# Substitutions in a minibinder against an FAD/FMN-containing dehydrogenase

The starting design was a 92-residue minibinder that rested two helices against an FAD/FMN-containing dehydrogenase from Pseudomonadaceae.

Target sequence: MKFWTLLLLSLLPCWAMALEVGERLPPWTLLDQFDAPYSLNEDARILLVARDMGGAKLVNAALQGQPKGYLEGRKAVFLADIQRMPALIARMFALPSMRSYDYRVVLDREGRIAPNYGVADDSVLWLELDHQRVVAQHAFTDAAALKTALEQAQK

Starting binder: SEETRENYATIRRIARSPGHSFEMLYMLAMIAIKVHVLYRASKGNPLSPEEIQALIAEGEAKMKTYEQGDPKDLKAAREYILSLVDKFEAEL

Co-folded model of the target and the binder:
Amino acid sequence: MKFWTLLLLSLLPCWAMALEVGERLPPWTLLDQFDAPYSLNEDARILLVARDMGGAKLVNAALQGQPKGYLEGRKAVFLADIQRMPALIARMFALPSMRSYDYRVVLDREGRIAPNYGVADDSVLWLELDHQRVVAQHAFTDAAALKTALEQAQK
Amino acid sequence: SEETRENYATIRRIARSPGHSFEMLYMLAMIAIKVHVLYRASKGNPLSPEEIQALIAEGEAKMKTYEQGDPKDLKAAREYILSLVDKFEAEL
């Protein structure tokens, strides 16, 4: 066994941010775009997570034209990590814009929650939950695919 | 007005920072206009609807031109944002 093989193994990250299937999500409470609290609870079946504007745009495009209550009807919740958005832009543009949406956006302004889920740039992480346990996870980089998945989830 | 000066200083800092997408710069240009509109209203000297429309139309036209570049012209977008702030801050 060569010395460098052991050294390379020791360079692997020893802390993973990604979730494992079967993991119970810790409870949390965050404010939505109207400063109304949302608490993760056992009724949530789908948690959609975006860490940047690219991911948030995928969700927005997938929900285009859908009525109010569309996510709620699927027991789905959208969590957006906006910690990297400059506060001025969040306050003066993004929040006012999100208040015009027909869907709820739960906001992680300080990065307390969403970084623990391992969502990639320009992507939407789809967590399937059963009483806050992760039963499946998927990543979406295409709005049409996300739209189709949401349509099928009602069933 | 001190809040307004702080907003302009923040806009400059963001515009000068590397790594922001074109879409972020687009929003920043609109925010610069919004700060000016709100400042004028707060002083009892509001811009007319026609003046607001003209500012927004100019900003959108400039940013669309820069967006059509290949690659998108981030440098021109930043320079435009800074020029807006220079003009508006001079009126404080």

Binder helix 1 and the following loop covered target P86 and L88. Helix 2 lay across target M53, P86, L88, I89, M92 and F93, with a salt bridge to target K57. All structures and binding effects were computed, and none was tested experimentally. Each step made one substitution in the template, the best binder so far.

## I to W at position 14

I14, in helix 1, rested against target P86. Placing W there shifted predicted binding very unfavorably. The model found no reliable pose, perhaps because the indole ring was too bulky for the space.

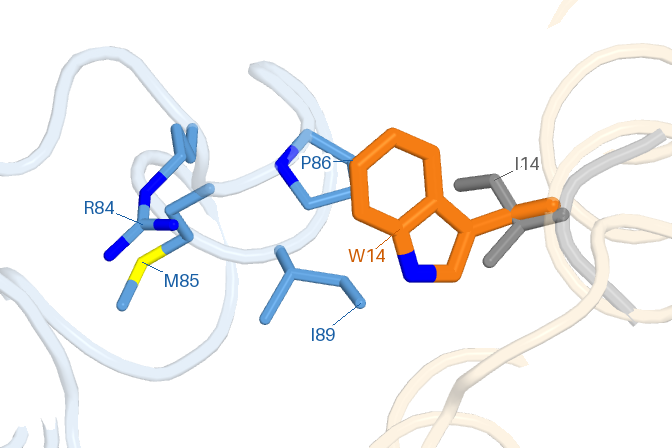
I to W at position 14, overlaid on the template's pose near target R84, M85, P86 and I89, with the old side chain gray, the new one orange and target residues blue. The close-ups each come from a single predicted structure, whose polar contacts are dashed; some don't hold up in repeat predictions, and the text doesn't count them.

## V to R at position 35

V35, in helix 2, touched target M92 and was changed to R. What followed was impaired binding in the model. R35 only grazed M92, suggesting that a long, charged side chain made a poor partner for methionine.

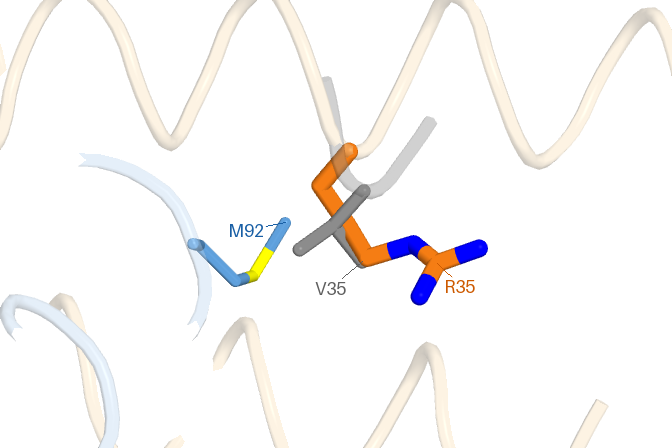
V to R at position 35, beside target M92.

## S to D at position 17

S17, a loop residue, had no lasting target contact. With D in its place, the binder was predicted to bind better and became the template. D17 made no lasting contact either, so the contacts did not explain the gain.

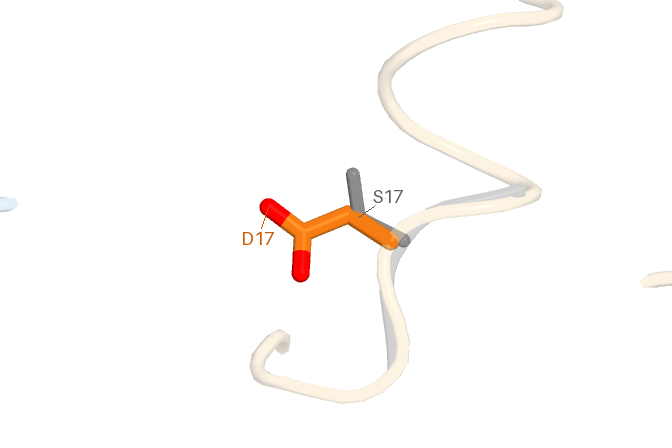
S to D at position 17, with no target residue near enough to draw.

## K to W at position 34

K34, in helix 2, lay against target M92 and hydrogen-bonded to its backbone. The computed verdict on W was greatly reduced binding. W34 held no consistent contact and the binder sat differently, suggesting that lysine had helped fix its orientation.

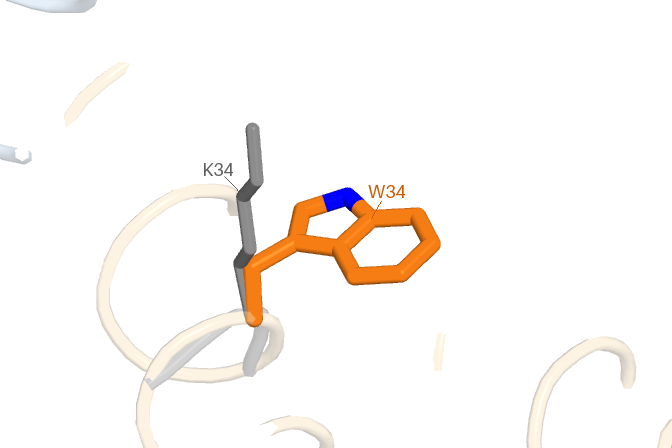
K to W at position 34, with the template overlaid on the variant's pose and no target residue near enough to draw.

## I to V at position 31

I31, in helix 2, contacted target L88, I89, M92 and F93. Comparing V with the template gave the predicted advantage to the variant, which was carried forward. V31 lost F93 but kept the other contacts. Being one carbon smaller, it may have fitted this hydrophobic cluster with less crowding.

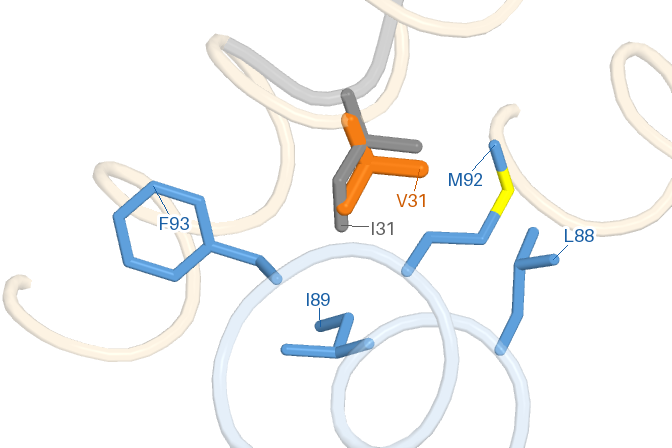
I to V at position 31, among target L88, I89, M92 and F93.

## M to D at position 24

M24, in helix 2, nestled against target M85, P86 and I89. Putting D into the template moved expected binding sharply downward. D24 scarcely reached I89. The likely costs were lost hydrophobic packing and a charge stranded against a nonpolar surface.

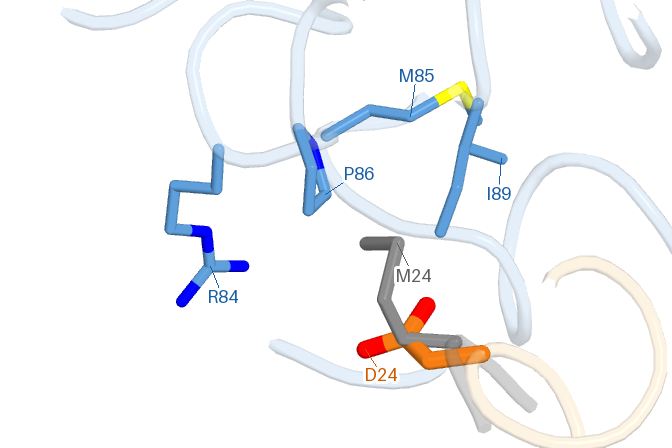
M to D at position 24, near target R84, M85, P86 and I89.

## V to Y at position 35

V35, still against target M92, was exchanged for Y. The result was a predicted impairment. Y35 touched both L88 and M92 on the target, but binder V31 lost target I89. The large ring may have gained its contact at the expense of neighboring packing.

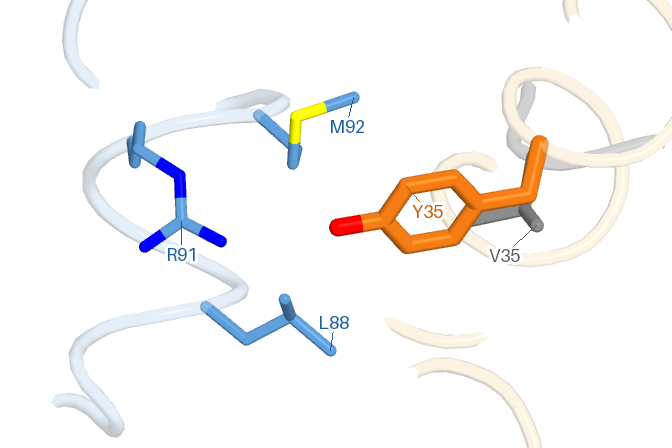
V to Y at position 35, near target L88, R91 and M92.

## I to W at position 14, with D17 and V31

I14 still met target P86 in the updated template. Given W here, the binder ended up with far worse modeled binding. W14 contacted target P86 and L88, while binder H20 lost its hold on P86, again suggesting too much bulk.

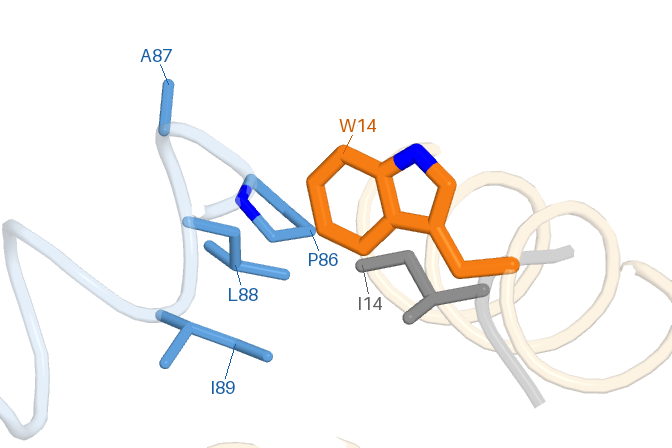
I to W at position 14, near target P86, A87, L88 and I89.

## M to F at position 27

M27, in helix 2, reached target M53, M85, I89 and F93. For F, the predicted verdict was reduced binding. F27 retained all but M85, possibly because a rigid ring could not follow the surface as flexible methionine did.

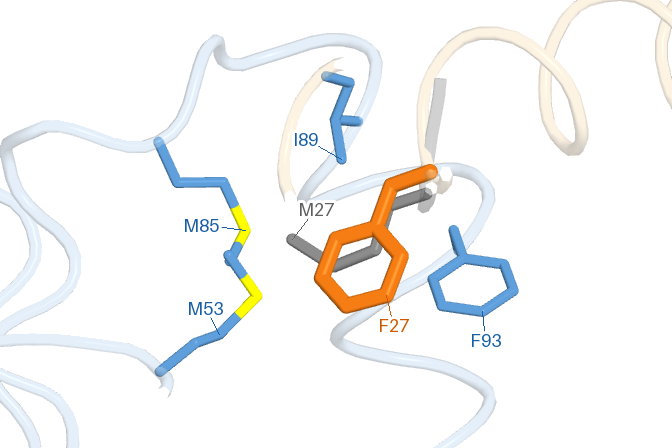
M to F at position 27, among target M53, M85, I89 and F93.

## E to D at position 23

E23, in helix 2, touched target M53 but in this template no longer bridged to target K57. Between the D variant and the template, computed binding favored the variant, which became the new template. D23 kept M53 and formed the K57 salt bridge. Its shorter side chain probably held the carboxylate in a better position.

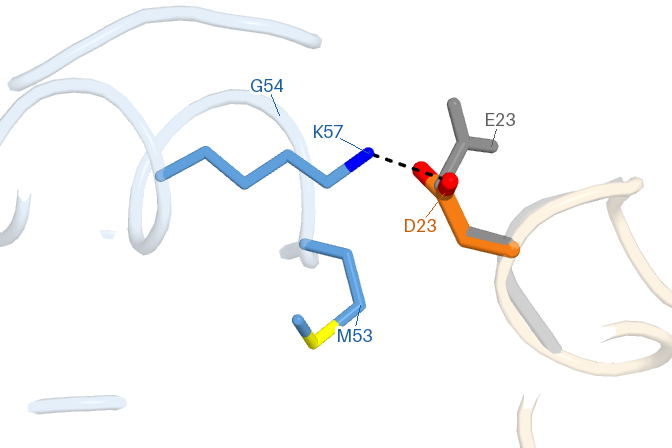
E to D at position 23, near target M53, G54 and K57.

## T to E at position 10

T10, in helix 1, leaned on target L88. Introducing E left predicted binding about where it was, and the template stayed. E10 also touched L88, plausibly through its methylene groups with the charge facing solvent.

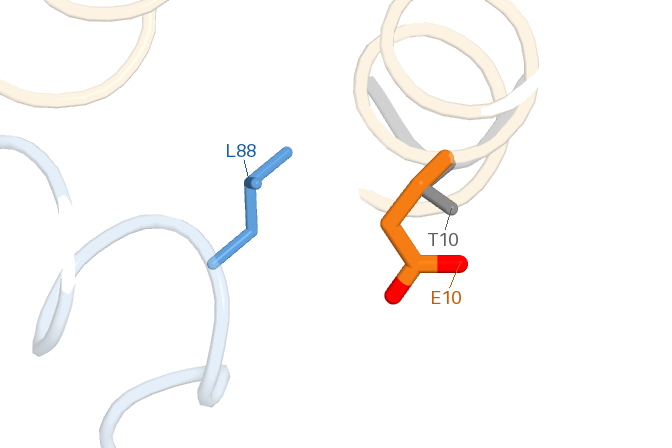
T to E at position 10, beside target L88.

## D to V at position 23

D23, which touched target M53 and paired with target K57, was replaced by V. Weaker modeled binding followed. V23 preserved the M53 contact but could not form the salt bridge, the likely source of the loss.

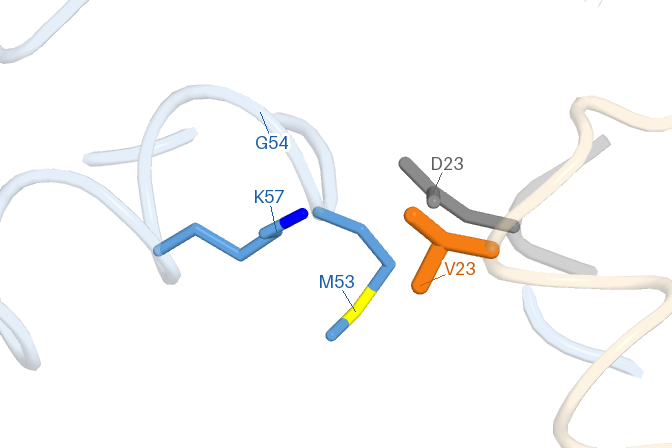
D to V at position 23, near target M53, G54 and K57.

## T to I at position 10

T10 remained against target L88. As for I here, the binder was expected to bind about as well as before, and T was kept. I10 made the same contact, so extra hydrophobicity apparently added little.

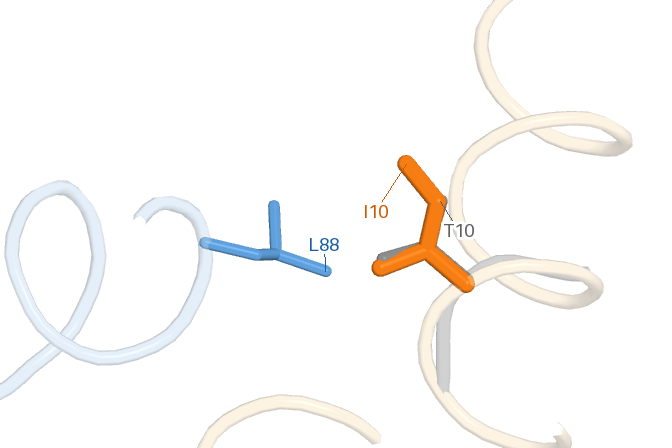
T to I at position 10, beside target L88.

## V to M at position 31

V31 sat among target L88, I89 and M92. The model's verdict on M was severely reduced binding. No dependable pose emerged. Together with the preference for V over I, this suggested little room for a longer side chain.

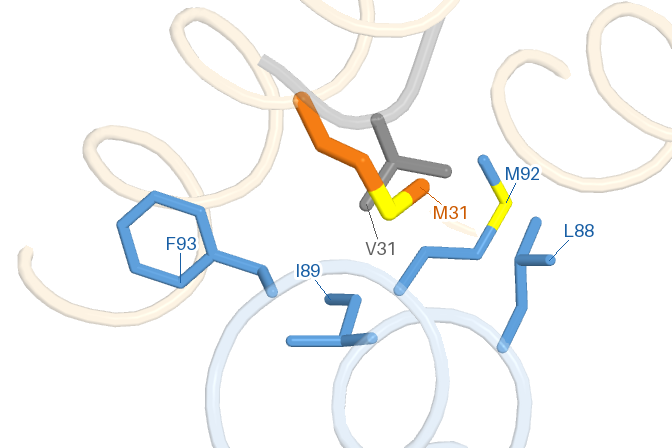
V to M at position 31, near target L88, I89, M92 and F93.

## K to G at position 34

K34 provided packing and a backbone hydrogen bond at target M92. With G set against the template, the predicted advantage went to the template. G34 hardly brushed M92, and the loss probably came from having no side chain to pack or donate that bond.

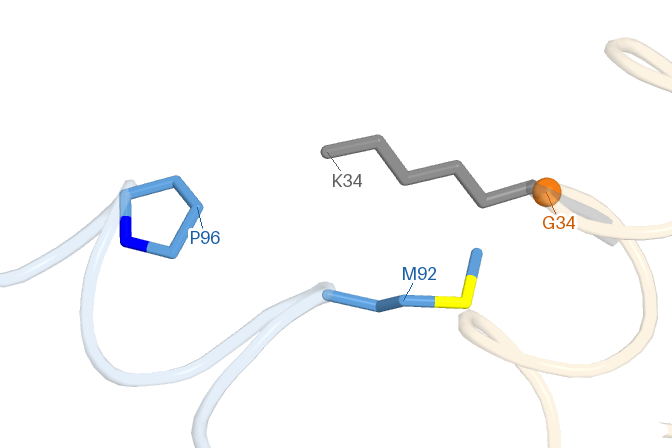
K to G at position 34, near target M92 and P96.

## K to V at position 34

The template retained K34 and its hold on target M92. Substituting V shifted computed binding very unfavorably. V34 touched target L88 and M92 in an altered pose, without the hydrogen bond. Hydrophobic contact apparently could not replace that polar anchor.

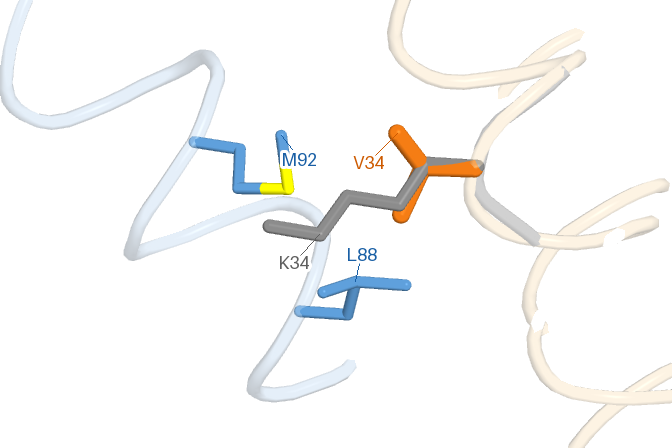
K to V at position 34, with the template overlaid on the variant's pose near target L88 and M92.

## L to R at position 28

L28, in helix 2, pressed against target I89 and was changed to R. A large impairment in binding was predicted. The variant could not be placed reliably, perhaps because a long, charged side chain was hard to bury there.

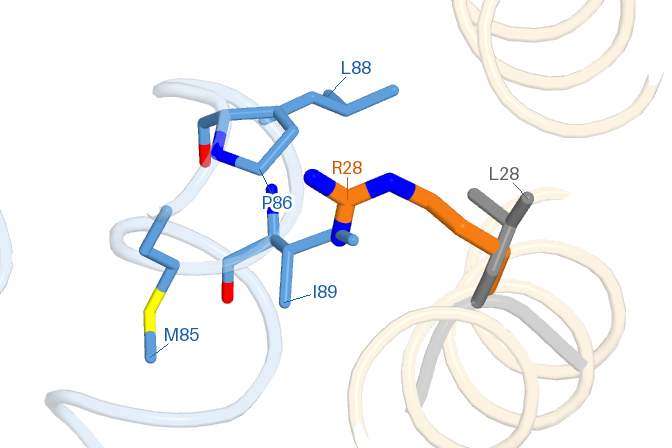
L to R at position 28, overlaid on the template's pose near target M85, P86, L88 and I89.

## The design with D17, D23 and V31

The best design overall combined S to D at position 17, E to D at position 23 and I to V at position 31. Its predicted binding ranked far above that of the start, and its interface was modeled with confidence.

Final binder: SEETRENYATIRRIARDPGHSFDMLYMLAMVAIKVHVLYRASKGNPLSPEEIQALIAEGEAKMKTYEQGDPKDLKAAREYILSLVDKFEAEL

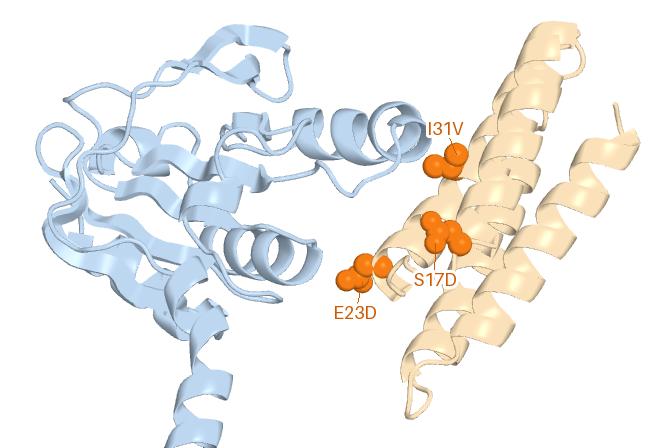
The final complex, with the target pale blue, the binder pale orange and side chains differing from the start as orange spheres.

## What the predictions favored

The predictions favored a closely fitted hydrophobic face on binder helix 2, with M24, M27, L28 and a small V31 around target I89, and a compact V35 against target M92. In helix 1, I14 suited target P86, while position 10 accepted T, E or I. Binder I11, H20 and M30 also made contacts but were never varied.

Polar anchors flanked that face: a short acidic residue at position 23 for target K57, and K at position 34 for the backbone of target M92. D was also preferred at loop position 17, without a steady contact to explain it.

The models disfavored charge at binder positions 24, 28 and 35, added bulk at 14, 31 and 35, a phenyl ring at 27, and the removal of either polar anchor.